Student: The target is an ABM domain-containing protein from Agaricales, possibly just one domain of it: MGGFEDVPAQTKSGRVITVATLKINPGKEAYFEELITTTKNHALSDKEPGTFTYRTTRVLDKNGKPTGEYIIFEEYAGKAGFQEHAAQPPLQAIMAEKDVIASINLEFADEF

The starting binder is a nanobody, numbered sequentially along its chain: EVQLVESGGGLVQAGGSLRLSCVASGITIGSAFLAWYRQPPGNERDWVATILDDATHYADSVKGRFTVSRDNAKNTLYLQMNSLEPEDTATYYCWDFNRMIWGQGTLVTVSS

The predicted pose of the binder on its target:
Amino acid sequence: MGGFEDVPAQTKSGRVITVATLKINPGKEAYFEELITTTKNHALSDKEPGTFTYRTTRVLDKNGKPTGEYIIFEEYAGKAGFQEHAAQPPLQAIMAEKDVIASINLEFADEF
Amino acid sequence: EVQLVESGGGLVQAGGSLRLSCVASGITIGSAFLAWYRQPPGNERDWVATILDDATHYADSVKGRFTVSRDNAKNTLYLQMNSLEPEDTATYYCWDFNRMIWGQGTLVTVSS
């Protein structure tokens, strides 16, 4: 299970792709979606020049129904871009919320 | 069992200084993604400062006055607070992002 400290120092592309998988506590999904949308808008703004991609997605079952799990696809200007994003107020606010996020897993990747 | 225990809070006059400590057990904090938060009386928890590896970030309200650091030999996270103002009055918590655990908090009261 990957976490924030596993961010790679370098990649061949010069960018760090992050795939964040989040499980949200039952009944908190709408609130989480509100919070992560604020984070997405901030991440894609001029305030975060080191964030190139921030796509918020709902995981679906075979019938196309949301499962309560989310995948966030992210792309940063190297380790420094990732670290700057992690420190931004909207993300910090989500992480401080009690009883919203049940678990987080981060995978780091390099595009080929 | 993973625990974070804060200490060093107390009553201090405006303009004074305090150093808070957060001692970790059950984990090694050397490269952990850690933060200080504070909860003013009657308010929500607010982000104060973050450390990941050697990268540090601060809320605008504390920049230049507060410094976050860690001592790996003592498995301890620190918050040096200088030029304290009455608005800094709060219970201060340390937070581990990957494990999603809080400490119990330490109260700082800044008198005018």

How does it sit?

Tutor: Every structure and binding effect here is computed, not measured. The nanobody lies mainly against helices. Its framework residues Y37, W47 and T50 hydrogen-bond to target Q92, while Y37 and W102 rest on target A96. Its CDR1 and CDR3 loops reach the target's N-terminal stretch, CDR3 also covers target M95 and I101, and CDR2 extends to target K79 and A87. We'll call the best design so far the template.

Student: The first round changes R to Q at position 99 in CDR3, where the arginine only grazes target E5. Does the variant hold on as well as before?

Tutor: Yes, just as well by prediction, so the template stays. Glutamine makes no lasting contact, which suggests the arginine contributes little here.

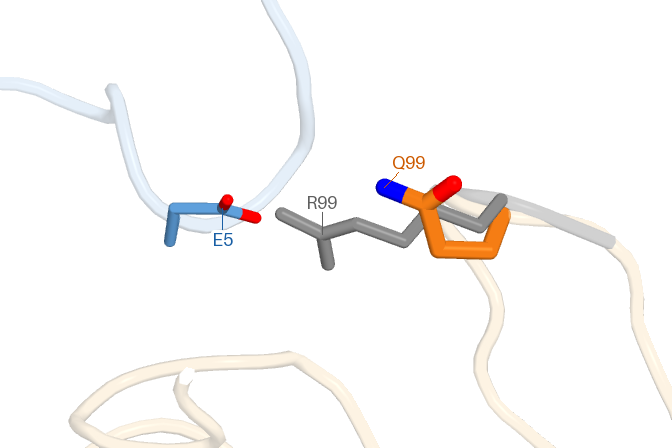
R to Q at position 99 beside target E5, with the old side chain gray, the new one orange and the target blue. In every panel, a dashed line is a polar contact in that particular model; the description keeps to bonds found in a majority of the models.

Student: Next is A to K at position 32 in CDR1. The alanine also just brushes target E5. Can this out-bind the template?

Tutor: No, it is predicted to fall short, and no reliable pose emerges. Lysine near glutamate sounds attractive, but there may be too little room for a long side chain.

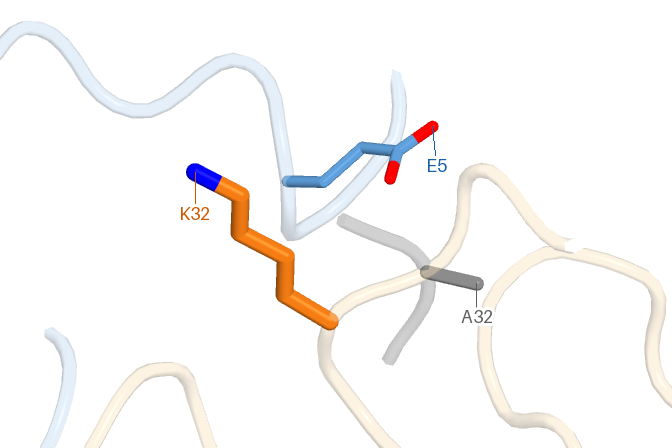
A to K at position 32, with target E5.

Student: What about A to V at position 55 in CDR2, with F to W at position 97 in CDR3? The alanine skims target Q83, and the phenylalanine packs against target Q92 and M95. Will binding be worse?

Tutor: No, it is expected to be about equal, and neither mutation is kept. Valine meets Q83, and tryptophan adds target F4 and L91. However, binder L52 leaves target E5, and binder E44 and D96 come near target E97 and E5, respectively. Like-charge repulsion may offset the extra packing.

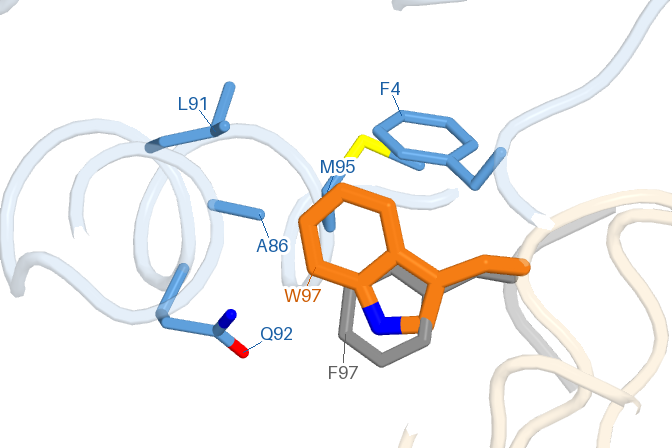
F to W at position 97, with target F4, A86, L91, Q92 and M95.

Student: Now N to K at position 98 in CDR3. The asparagine touches target G3 and hydrogen-bonds to target E5 and the F4 backbone. Does the variant keep its grip?

Tutor: No, its predicted hold is weaker, with no trustworthy pose. A short amide can both donate and accept hydrogen bonds, and lysine probably cannot reproduce that fit.

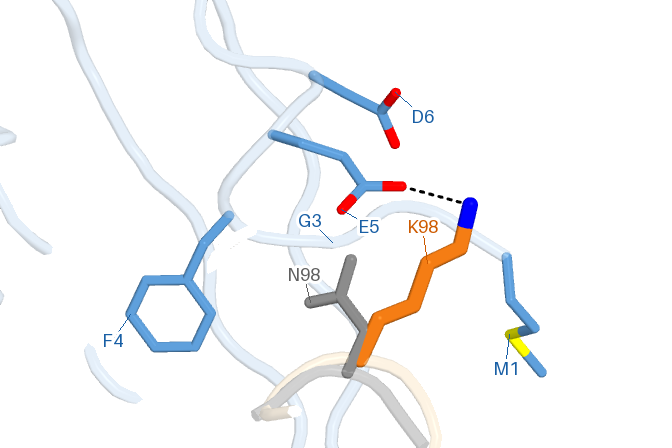
N to K at position 98, with target M1 and G3 through D6.

Student: Then comes D to E at position 53 in CDR2, where aspartate forms a salt bridge with target K79. Can it beat the template?

Tutor: No, the prediction is a tie, so aspartate stays. Glutamate makes the same bridge, suggesting that either length of acid can reach the flexible lysine.

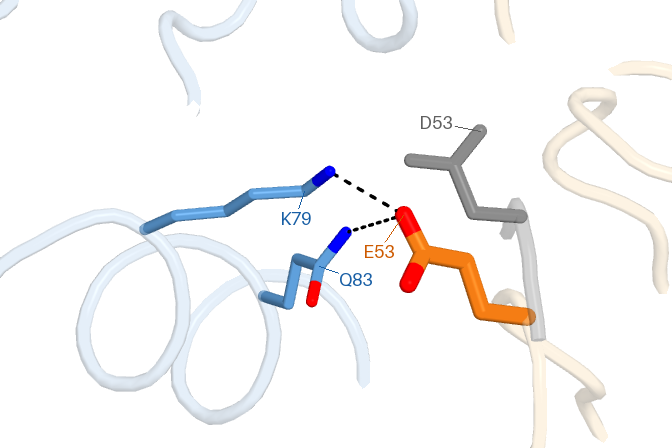
D to E at position 53, with target K79 and Q83.

Student: Take L to W at position 52 in CDR2. The leucine leans on target E5. Is this going to bind worse?

Tutor: No, it is predicted to bind far better, and it becomes the template. Tryptophan packs against target F4, V7, F82 and Q83. Its broad ring seems to bridge the N-terminal stretch and a helix, covering a largely hydrophobic patch. Binder F33 also gains a backbone hydrogen bond to target E5, and binder N98 shifts its E5 bond to that residue's backbone. The gain comes despite binder D96 moving near E5.

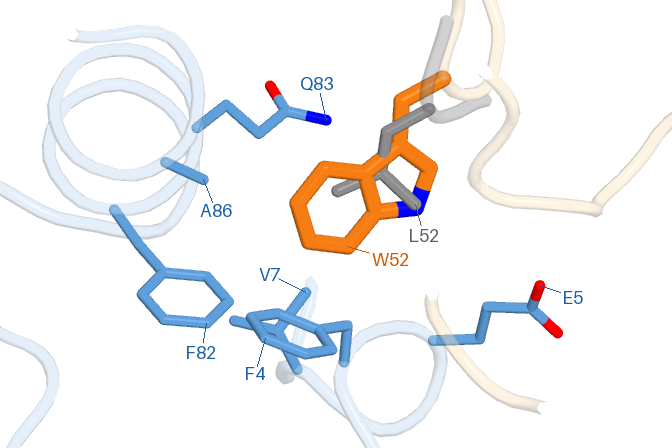
L to W at position 52, with target F4, E5, V7, F82, Q83 and A86.

Student: On that template, consider N to P at position 98. The asparagine now packs on target G3 and E5 and bonds to the F4 and E5 backbone. Does the hold survive as well?

Tutor: No, the modelled binding weakens. Proline still touches E5, and binder W47 picks up target P89, but both hydrogen bonds disappear. Proline has no donor to offer, which likely explains the drop.

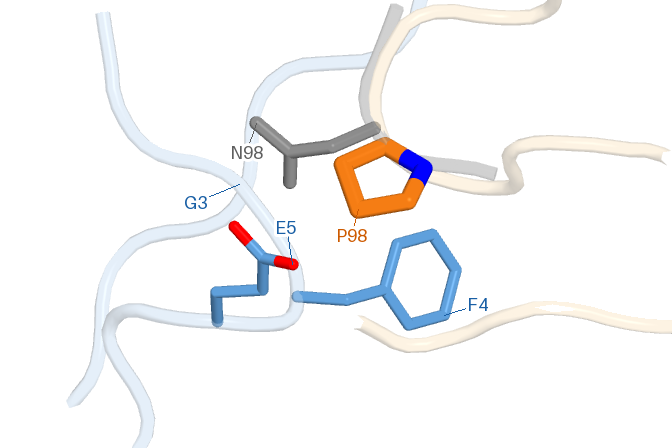
N to P at position 98, with target G3, F4 and E5.

Student: This round pairs S to H at position 31 with A to H at position 32. Both original CDR1 residues lightly touch target E5. Can the pair out-bind the template?

Tutor: No, it falls short in the predictions. Neither histidine finds a stable partner, binder F33 loses its bond to target E5, and binder N98 leaves target G3. Added bulk may displace the loop, as the earlier lysine hints, but we cannot separate the two mutations.

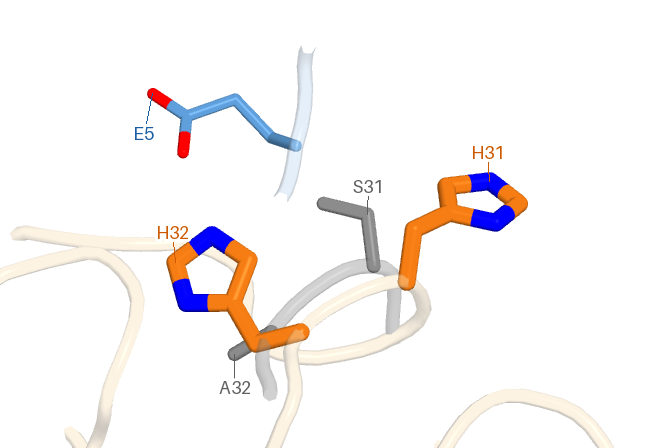
S to H at position 31 and A to H at position 32, with target E5.

Student: How about W to F at position 52 with T to P at position 56, both in CDR2? The tryptophan covers target F4, V7, F82 and Q83, while the threonine has no regular partner. Is binding worse?

Tutor: Yes, the computed binding is worse, although binder T50 gains a bond to target Q92. Phenylalanine sits on target Q83, A86 and A87, giving up the hydrophobic patch, and proline makes no steady contact. The lost packing is a plausible cause, but proline could also alter the loop.

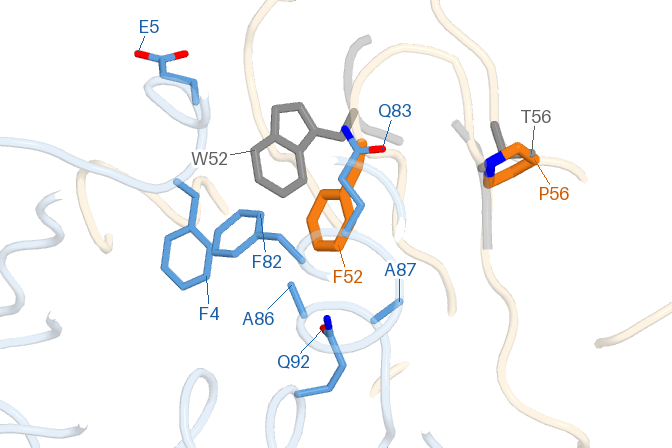
W to F at position 52 and T to P at position 56, with target residues including F4, F82, Q83, A86 and A87.

Student: And W to M at position 52 alone, starting from those same tryptophan contacts? Does it hold on as well?

Tutor: No, it is expected to hold less well. Methionine also settles on target Q83, A86 and A87, and binder N98 loses its bond to the target E5 backbone. A slender hydrophobic chain apparently cannot span what the double ring spans.

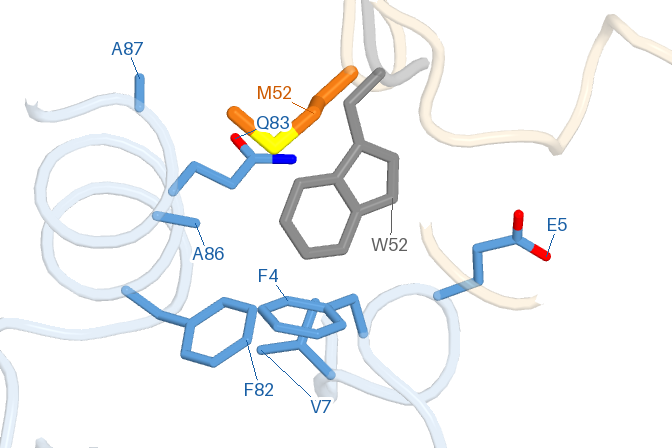
W to M at position 52, with target residues including F4, V7, F82, Q83, A86 and A87.

Student: Next, N to Y at position 98, replacing the asparagine that bonds to the backbone of target F4 and E5. Can it outdo the template?

Tutor: No, it is predicted to fall far short. Tyrosine reaches target M1 and G2 instead, bonding to the M1 backbone, and binder W47 loses its bond to target Q92. A chain end is probably a poor substitute anchor. Together with lysine and proline, this suggests a specific need for asparagine's size and hydrogen bonding.

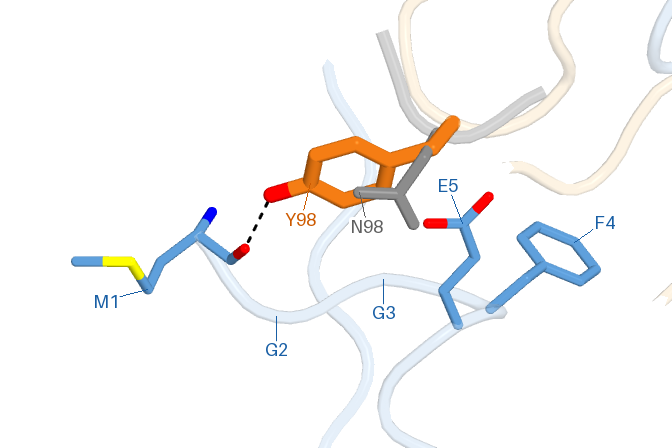
N to Y at position 98, with target M1 through E5.

Student: Now F to W at position 33 in CDR1. The phenylalanine packs against target F4 and A86, and its backbone bonds to target E5. Will this bind worse?

Tutor: Yes, worse by prediction. Tryptophan keeps the packing but loses the backbone bond. Binder W52 and W95 gain contacts, yet binder W47 loses its bond to target Q92 and binder N98 leaves target G3. The larger ring seems to nudge its neighbors out of register.

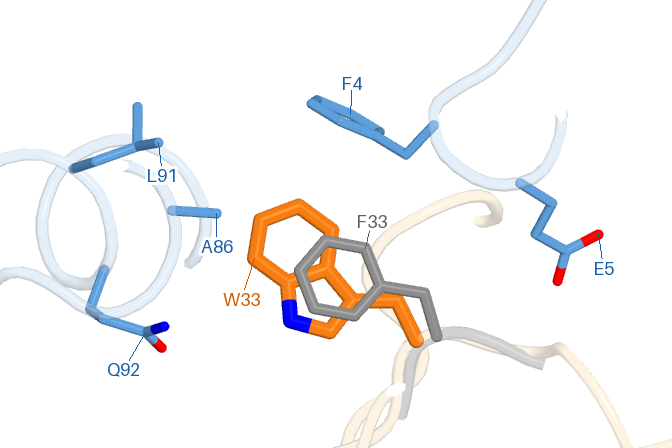
F to W at position 33, with target F4, E5, A86, L91 and Q92.

Student: What of W to F at position 95 in CDR3? That tryptophan hardly reaches the target's M95. Does the variant hold on as well as before?

Tutor: Yes, and even better in the model, making it the new template. Phenylalanine packs properly against target M95. Methionine pairs well with aromatic rings, and the smaller ring may settle against it more easily.

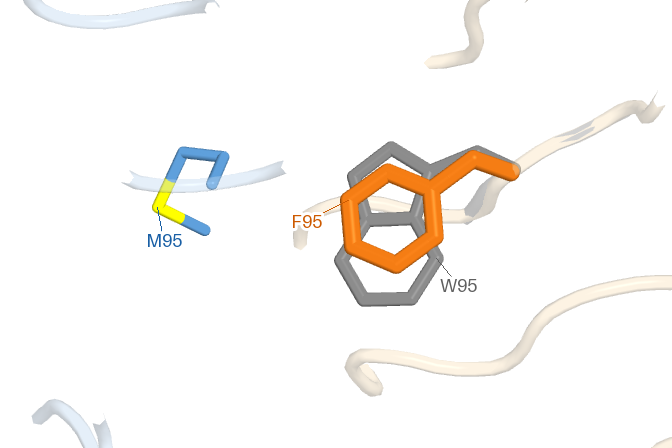
W to F at position 95, with target M95.

Student: Here is W to F at position 52 by itself, again replacing the ring on target F4, V7, F82 and Q83. Can it out-bind this template?

Tutor: No, it is expected to fall short. Phenylalanine keeps F4, F82 and Q83 this time, but misses V7. So the mutation costs something even without the proline, probably because a single ring covers less of the patch.

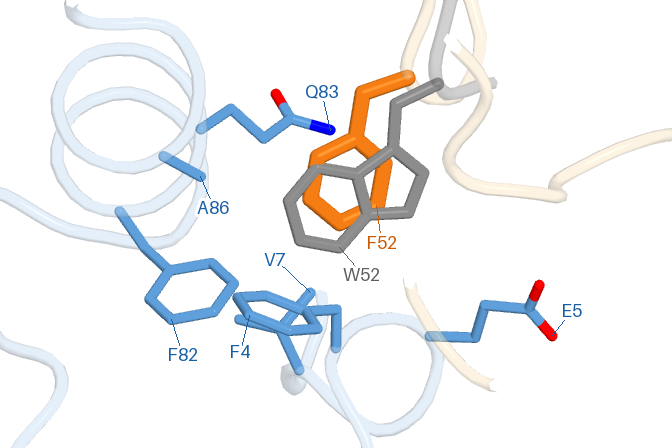
W to F at position 52, with target F4, E5, V7, F82, Q83 and A86.

Student: Consider F to T at position 33, where phenylalanine rests on target F4 and A86 and bonds through its backbone to E5. Is binding going to suffer?

Tutor: Yes, it is predicted to be far worse, and the pose becomes uncertain. Small, polar threonine probably leaves a hydrophobic gap. Since tryptophan also fares worse, this site seems sized for phenylalanine.

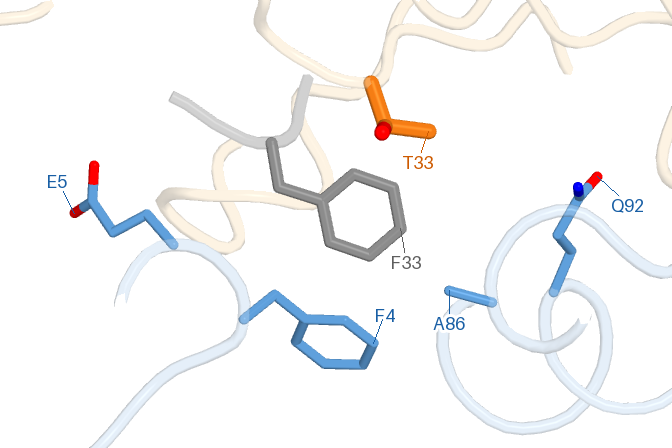
F to T at position 33, with target F4, E5, A86 and Q92.

Student: Then H to W at position 57 in CDR2, with M to R at position 100 in CDR3. The histidine packs on target E84 and A87 and bonds to E84. The methionine touches target M95, I101 and I104. Does the variant hold on as well?

Tutor: Yes, and the predicted hold is even better, so both are kept. Tryptophan preserves histidine's contacts and adds target Q83. Arginine gives up I104 but still packs on M95 and I101, and it bonds to the backbone of target I101 and A102. Binder T50 also bonds to target Q92. A broader ring and a long hydrogen-bond donor could each help, but neither can be credited alone.

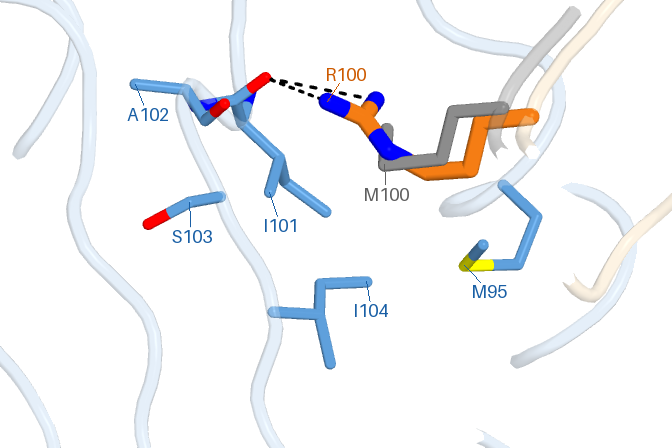
M to R at position 100, with target M95 and I101 through I104.

Student: Which design is best overall?

Tutor: The one with L to W at position 52, W to F at position 95, H to W at position 57 and M to R at position 100. Its modelled interface is confident, and it is predicted to bind far better than the start: EVQLVESGGGLVQAGGSLRLSCVASGITIGSAFLAWYRQPPGNERDWVATIWDDATWYADSVKGRFTVSRDNAKNTLYLQMNSLEPEDTATYYCFDFNRRIWGQGTLVTVSS

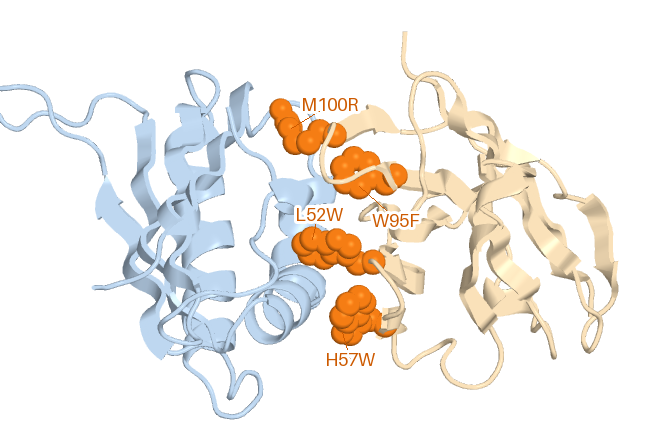
The final complex, with the target pale blue, the binder pale orange and the side chains that differ from the start as orange spheres.

Student: So what does this target want from a binder?

Tutor: The predictions favor aromatic rings of the right size: tryptophan at binder position 52 across target F4, V7, F82 and Q83, phenylalanine at 33 against target F4 and A86, and phenylalanine at 95 against target M95. They favor asparagine at 98 for the target's N-terminal backbone, and W57 and R100 as a pair. Binder Y37, W47 and T50 supply hydrogen bonds to target Q92, while either acid at 53 serves target K79.

They disfavor smaller residues at 52, a larger ring or a small polar residue at 33, lysine, proline or tyrosine at 98, and bulk around 31 and 32. Added contacts alone are not enough, particularly when they come at the expense of the backbone hydrogen bonds around target F4 and E5.